Sequence Changes in a Nanobody Directed at a DUF177 Domain-Containing Protein

The target is a DUF177 domain-containing protein from Rubrivirga, and the binder is a nanobody; each is numbered sequentially along the chain shown, not by an antibody scheme.

Target sequence: MFRVRIAPLPDGLHQETHHPSAEDLGLDPEVFSGIEVDLRLDVAERRVLAAYTARATARLECDRTLEMYDEPVEADHAVLFSADAQPDGDDPDDDLLPLDADALAIDLTAPVHDTLLLALPLRRVSPAARAAEIPTTFGEPDDDDDSPADHRWAALRGLRPDGDPDSSD

Starting nanobody sequence: QVQLVESGGGLVRPGGSLRLSCAASGSIFSIITMGWYRQAPGKQRELVARIILLNYKDYADSVKGRFTISRDNAKNAVYLQMNSLKPEDTAVYYCNARPASPSGEDYWGQGTQVTVSS

No laboratory measurements inform this account: the structures and the effects on binding are all computational predictions.

The first variant carries P99→A in CDR3 of the starting design, which serves as the first parent, the term used here for the best design so far. P99 makes a backbone hydrogen bond to the target's R40. Note on P99→A: predicted binding goes down, by a large margin. The model no longer settles on a confident complex, perhaps because alanine lacks the ring that stiffens the loop here.

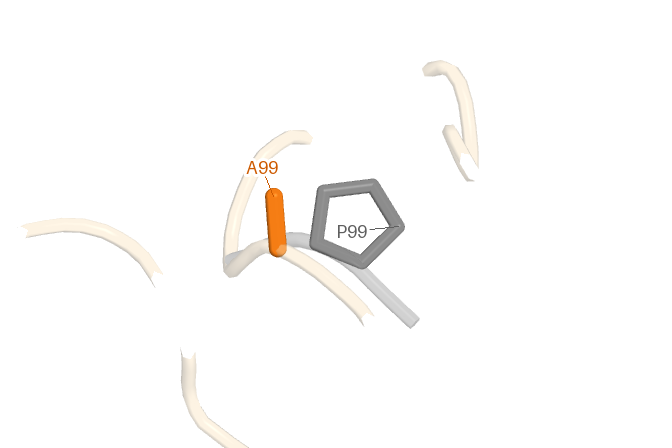
Close-up of P99→A, with the old side chain in gray and the new one in orange; no target residue, which would be blue, is close enough to be drawn. Each close-up shows one of several predicted models, with close polar atoms joined by dashes; a bond that most other predictions lack is treated as absent in the text.

The next variant keeps that parent and makes S101→F, also in CDR3. S101 likewise makes a backbone hydrogen bond to the target's R40. In the event of S101→F, affinity for the target will probably decrease, and substantially. No reliable placement of the binder emerges. Phenylalanine brings a bulky, uncharged ring close to the target's acidic D76, to which it has little to offer.

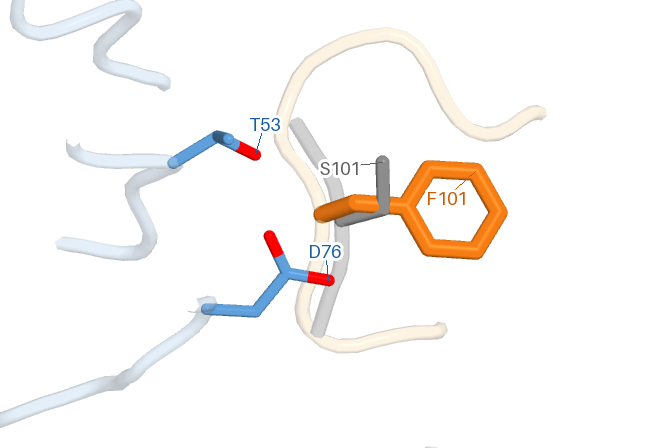
Close-up of S101→F, with the target's T53 and D76.

Y56→D, in CDR2, is tried on the same parent. Y56 lies against the target's L80 and hydrogen-bonds to its S82. Once Y56→D is made, the binder is expected to grip the target far more loosely than the parent does. The predicted complex loses its definition. Aspartate is small and charged, so it probably cannot replace the aromatic ring against L80.

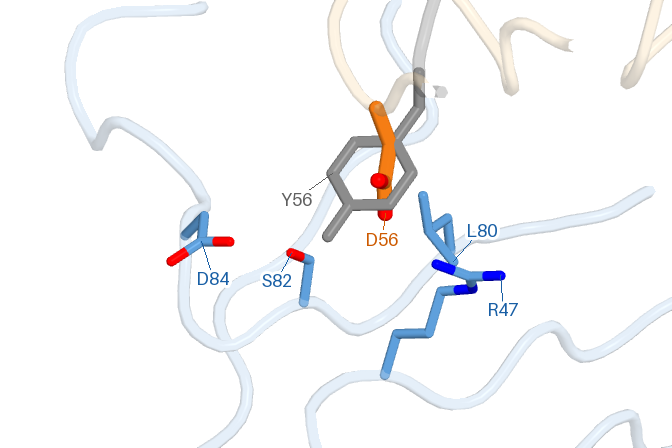
Close-up of Y56→D, with the target's R47, L80, S82 and D84.

A fourfold variant of the same parent combines I52→R and L54→I in CDR2 with P102→G and G104→F in CDR3. I52 packs against the target's L49 and L80, and L54 against its D93. P102 makes a backbone hydrogen bond to Q15 and covers D38, L39, R40, Y52 and T53, while G104 only just reaches R40. The I52→R, L54→I, P102→G, G104→F variant is predicted to bind the target much worse. With no trustworthy complex to inspect, the loss cannot be divided among the four replacements.

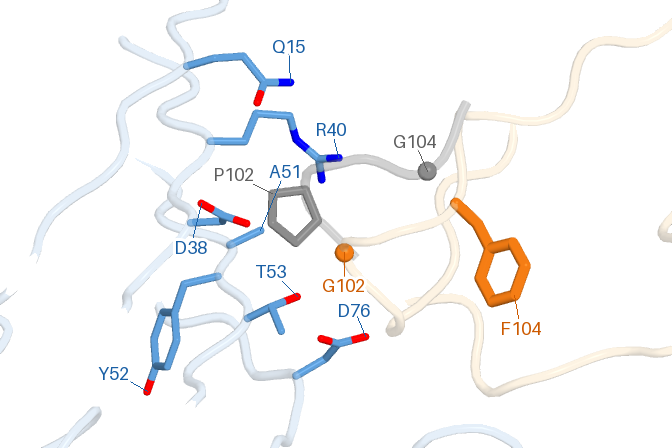
Close-up of P102→G and G104→F, with the variant laid onto the earlier design's pose and the target's Q15, D38, R40, A51, Y52, T53 and D76.

The parent still has I52 against the target's L49 and L80, and here I52→L is made alone. I52→L is, by prediction, a plain loss for binding. The binder shifts: L52 now makes only slight contact with R47 and L49, while the binder's L53 gains A78 and V79 and its L54 gains L96. Leucine is equally greasy but branches differently, so shape may matter here as well as oiliness.

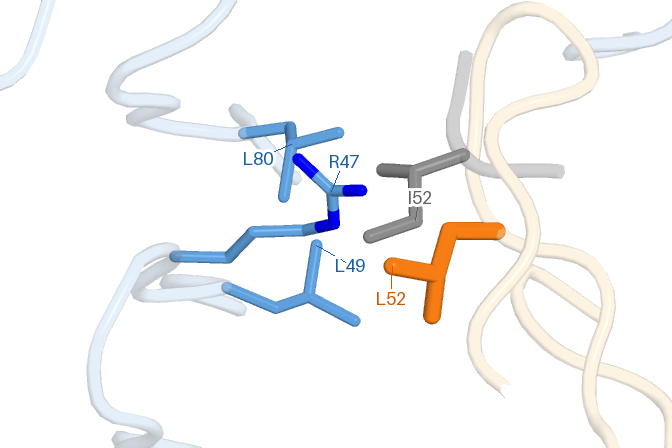
Close-up of I52→L, with the target's R47, L49 and L80.

I52→R, previously one of four replacements, is now made singly on the unchanged parent, at the same site beside L49 and L80. Note on I52→R: predicted binding goes down, again by a large margin. The complex cannot be modelled with confidence. This replacement is thus enough to cause a large loss by itself, plausibly because it sets a positive charge among greasy residues and near the target's own R47.

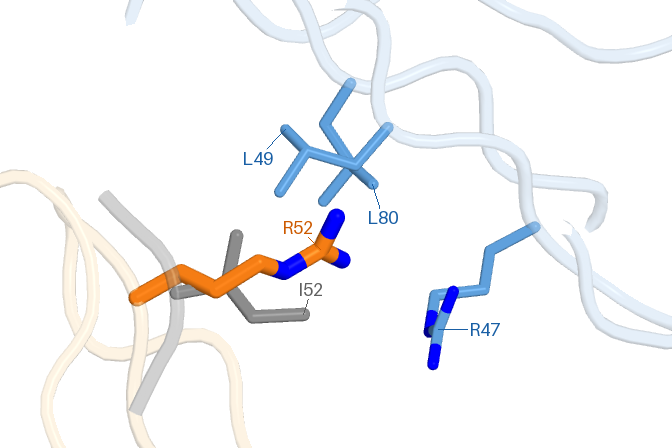
Close-up of I52→R, with the variant laid onto the earlier design's pose and the target's R47, L49 and L80.

The next variant of that parent joins S27→D in CDR1 to N55→D, Y56→R and D58→I in CDR2. S27 has no lasting contact with the target and N55 only grazes D88 and D91; Y56 meets L80 and S82, and D58 forms a salt bridge with R47. In the event of these four replacements, affinity for the target will probably decrease sharply. No dependable interface is left to read. Losing the salt bridge and the tyrosine ring together may contribute, but the shares are unknown.

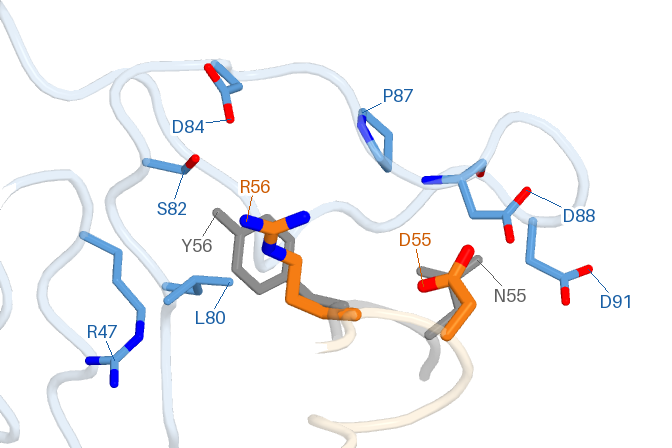
Close-up of Y56→R and N55→D, with the variant laid onto the earlier design's pose and the target's R47, L80, S82, D84, P87, D88 and D91.

E105→P changes a CDR3 residue of the same parent that has no steady contact with the target. Once E105→P is made, the binder is expected to grip the target more tightly than the parent does, so P105 is carried forward. P105 does not touch the target either. Elsewhere, the binder's L53 gains V79 and its R98 loses L13, a modest exchange that does not explain the improvement. A stiffer loop is one possibility.

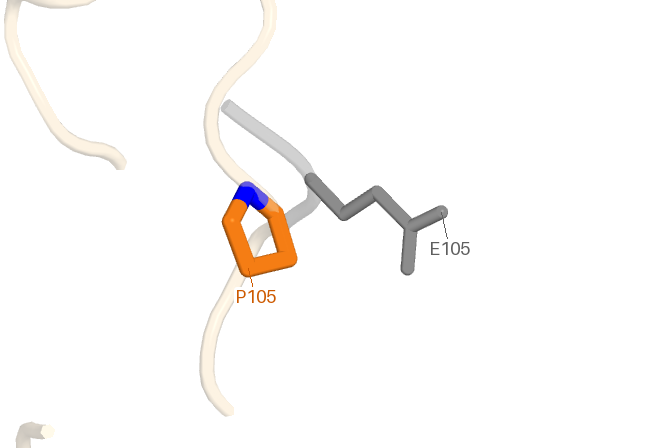
Close-up of E105→P, with no target residue close enough to be drawn.

On this new parent, L53→V, Y56→E and D58→P in CDR2 are combined with S101→R in CDR3. L53 packs against the target's L49, V79, L80 and D95, and Y56 against R47, L80 and S82. D58 keeps its salt bridge with R47, and S101 its backbone hydrogen bond to R40. The L53→V, Y56→E, D58→P, S101→R variant is predicted to bind the target much worse. The interface cannot be placed with confidence, and the group does not show which replacement is responsible.

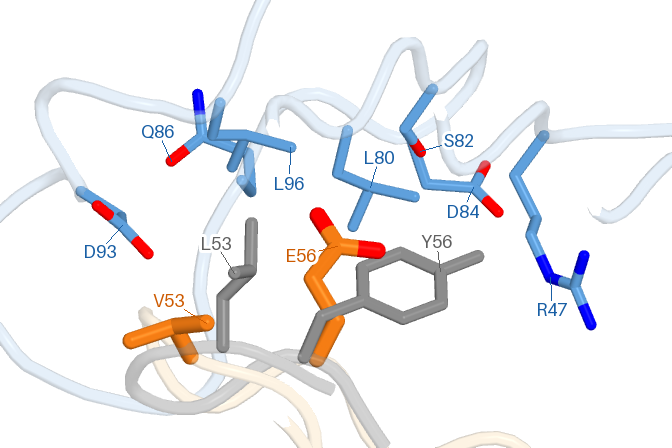
Close-up of L53→V and Y56→E, with the variant laid onto the earlier design's pose and the target's R47, L80, S82, D84, Q86, D93 and L96.

Another fourfold variant of the P105 parent carries R50→H, I52→P and L53→S in CDR2 and S101→H in CDR3. R50 forms a salt bridge with the target's D42, despite the nearby positive charge of R47. I52 packs against R47, L49 and L80; L53 and S101 hold the contacts just described. The combination is, by prediction, a large loss for binding. No firm complex is predicted. Less greasy surface in CDR2 and a weaker charge opposite D42 are both plausible causes, but they are not separated.

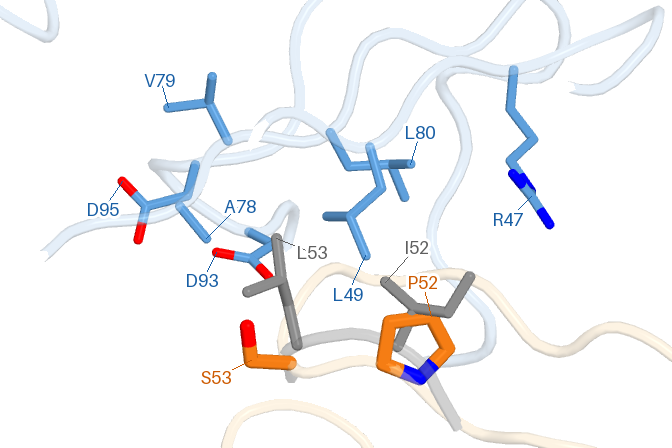
Close-up of L53→S and I52→P, with the variant laid onto the earlier design's pose and the target's R47, L49, A78, V79, L80, D93 and D95.

I32→L, in CDR1, is made alone on the P105 parent, where I32 packs against the target's L49 and A78. Note on I32→L: predicted binding goes down, by a large margin. L32 still touches both residues, and the binder gains a hydrogen bond from Y56 to S82 and contact between R98 and L13. However, its I52 loses R47, and its L53 loses L49 and V79. Leucine's different shape may disturb the neighboring CDR2, though these changes seem small for so large a loss.

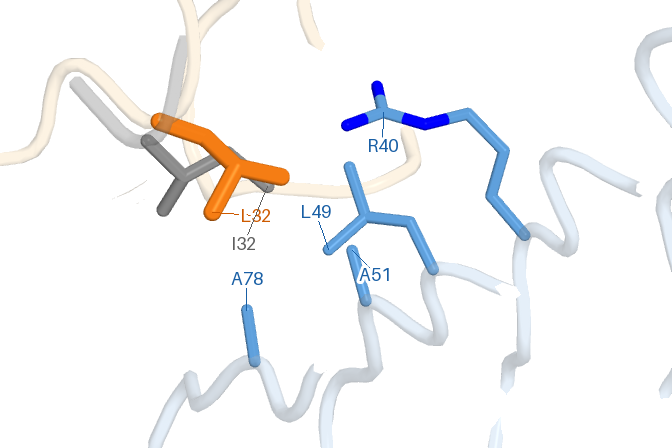
Close-up of I32→L, with the target's R40, L49, A51 and A78.

Four CDR2 replacements follow on the P105 parent: I52→M, L53→I, Y56→W and K57→R. The first three positions lie over the target's greasy patch around L49 and L80, while K57 has no steady contact. In the event of this combination, affinity for the target will probably decrease greatly. The model finds no convincing complex. All four replacements roughly preserve the character of the old residue, so crowding or poor fit is a reasonable suspicion, but no single one can be blamed.

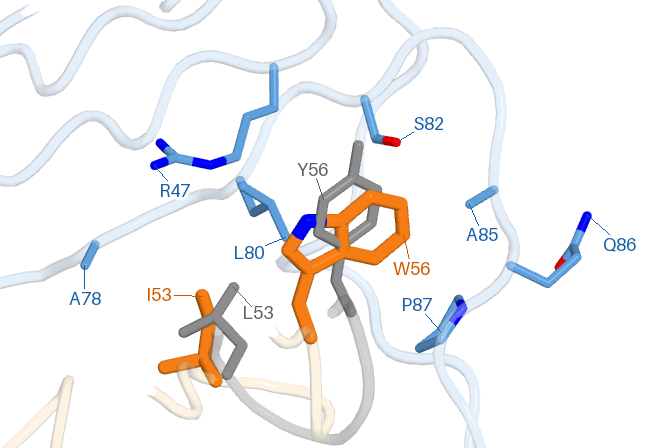
Close-up of L53→I and Y56→W, with the target's R47, A78, L80, S82, A85, Q86 and P87.

A100→I, in CDR3, is next on the P105 parent. A100 makes only marginal contact with the target's R40, A51, Y52, D76 and H77. Once A100→I is made, the binder is expected to grip the target more tightly than the parent does, and I100 joins P105 in the new parent. I100 packs against D76, H77 and A78, while the binder's R98 gains L13 and its P102 regains R40. The larger greasy side chain probably covers surface that alanine leaves open.

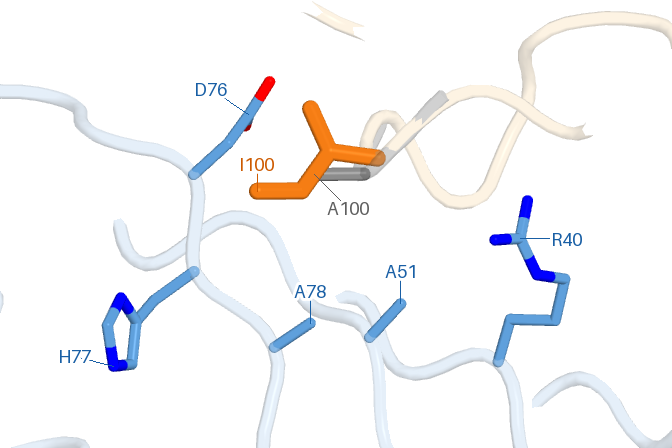
Close-up of A100→I, with the target's R40, A51, D76, H77 and A78.

This parent then receives D58→E in CDR2 with R98→Q, S101→R and G104→A in CDR3. D58 pairs with the target's R47. R98 packs against L13 and R40 and forms a salt bridge with D42, but its charge also sits near that of R40. S101 holds R40 through its backbone, and G104 just reaches R40. The D58→E, R98→Q, S101→R, G104→A variant is predicted to bind the target better, and all four replacements are carried forward. E58 keeps the salt bridge with R47, Q98 keeps only R40, and A104 changes little. R101 keeps the backbone hydrogen bond and adds salt bridges to E74 and D76, although R55 lies nearby. Those new charge pairs are the likeliest source of the gain, but the four effects are not isolated.

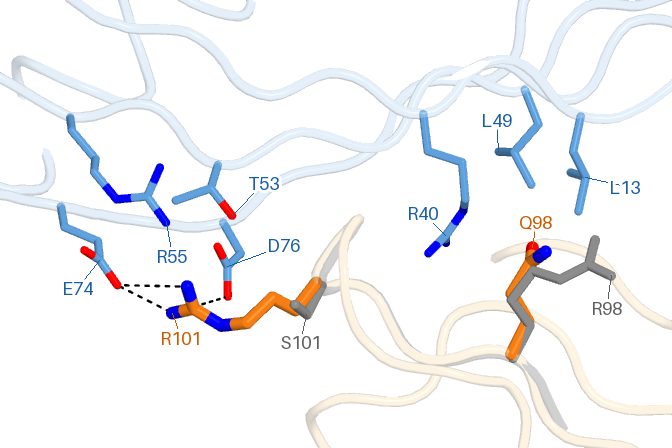
Close-up of S101→R and R98→Q, with the target's L13, R40, L49, T53, R55, E74 and D76.

L53→I is made alone on this latest parent, where L53 packs against the target's L49 and L80. L53→I is predicted to be binding-neutral, and the parent stays as it is, with L53. I53 keeps both contacts and adds A78 and V79, yet the extra contact brings no predicted advantage. The two side chains are similar in size and greasiness, which may be why they are interchangeable here.

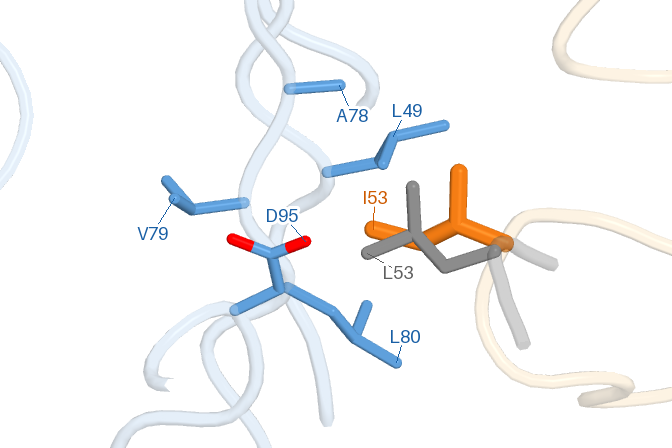
Close-up of L53→I, with the target's L49, A78, V79, L80 and D95.

The best design overall is therefore the parent of that last comparison. It differs from the start by D58→E, R98→Q, A100→I, S101→R, G104→A and E105→P, and is predicted to bind far better than the starting design.

Final nanobody sequence: QVQLVESGGGLVRPGGSLRLSCAASGSIFSIITMGWYRQAPGKQRELVARIILLNYKEYADSVKGRFTISRDNAKNAVYLQMNSLKPEDTAVYYCNAQPIRPSAPDYWGQGTQVTVSS

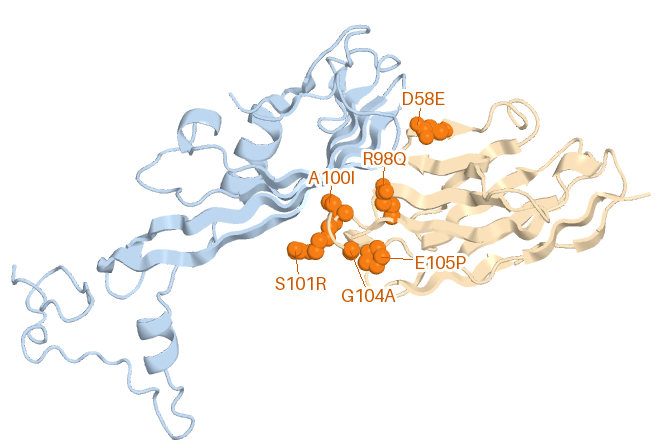
The whole final complex, with the target in pale blue, the binder in pale orange and the side chains that differ from the start as orange spheres.

The predictions favor a binder that matches two kinds of surface on this target. Around L49, A78 and L80, they favor greasy side chains from CDR1 and CDR2. Isoleucine is the best residue tried at 32 and 52, where even leucine costs binding, and arginine at 52 is worse still. Position 53 accepts leucine or isoleucine. Tyrosine suits 56, where aspartate alone is a large loss. Around this patch, charges need partners: R50 faces D42, and an acidic residue at 58 faces R47, though both positions were changed only within groups. In CDR3, P99 is best kept, and P102 probably is too, although its replacement was never tested alone. Isoleucine at 100 adds useful greasy contact beside H77. Arginine at 101 can reach the acidic E74 and D76; it appears in one losing group and one winning group, so its benefit is likely but unproven, whereas phenylalanine there is predicted to be harmful. Proline at 105 helps without touching the target, a reminder that contacts alone do not account for every predicted gain.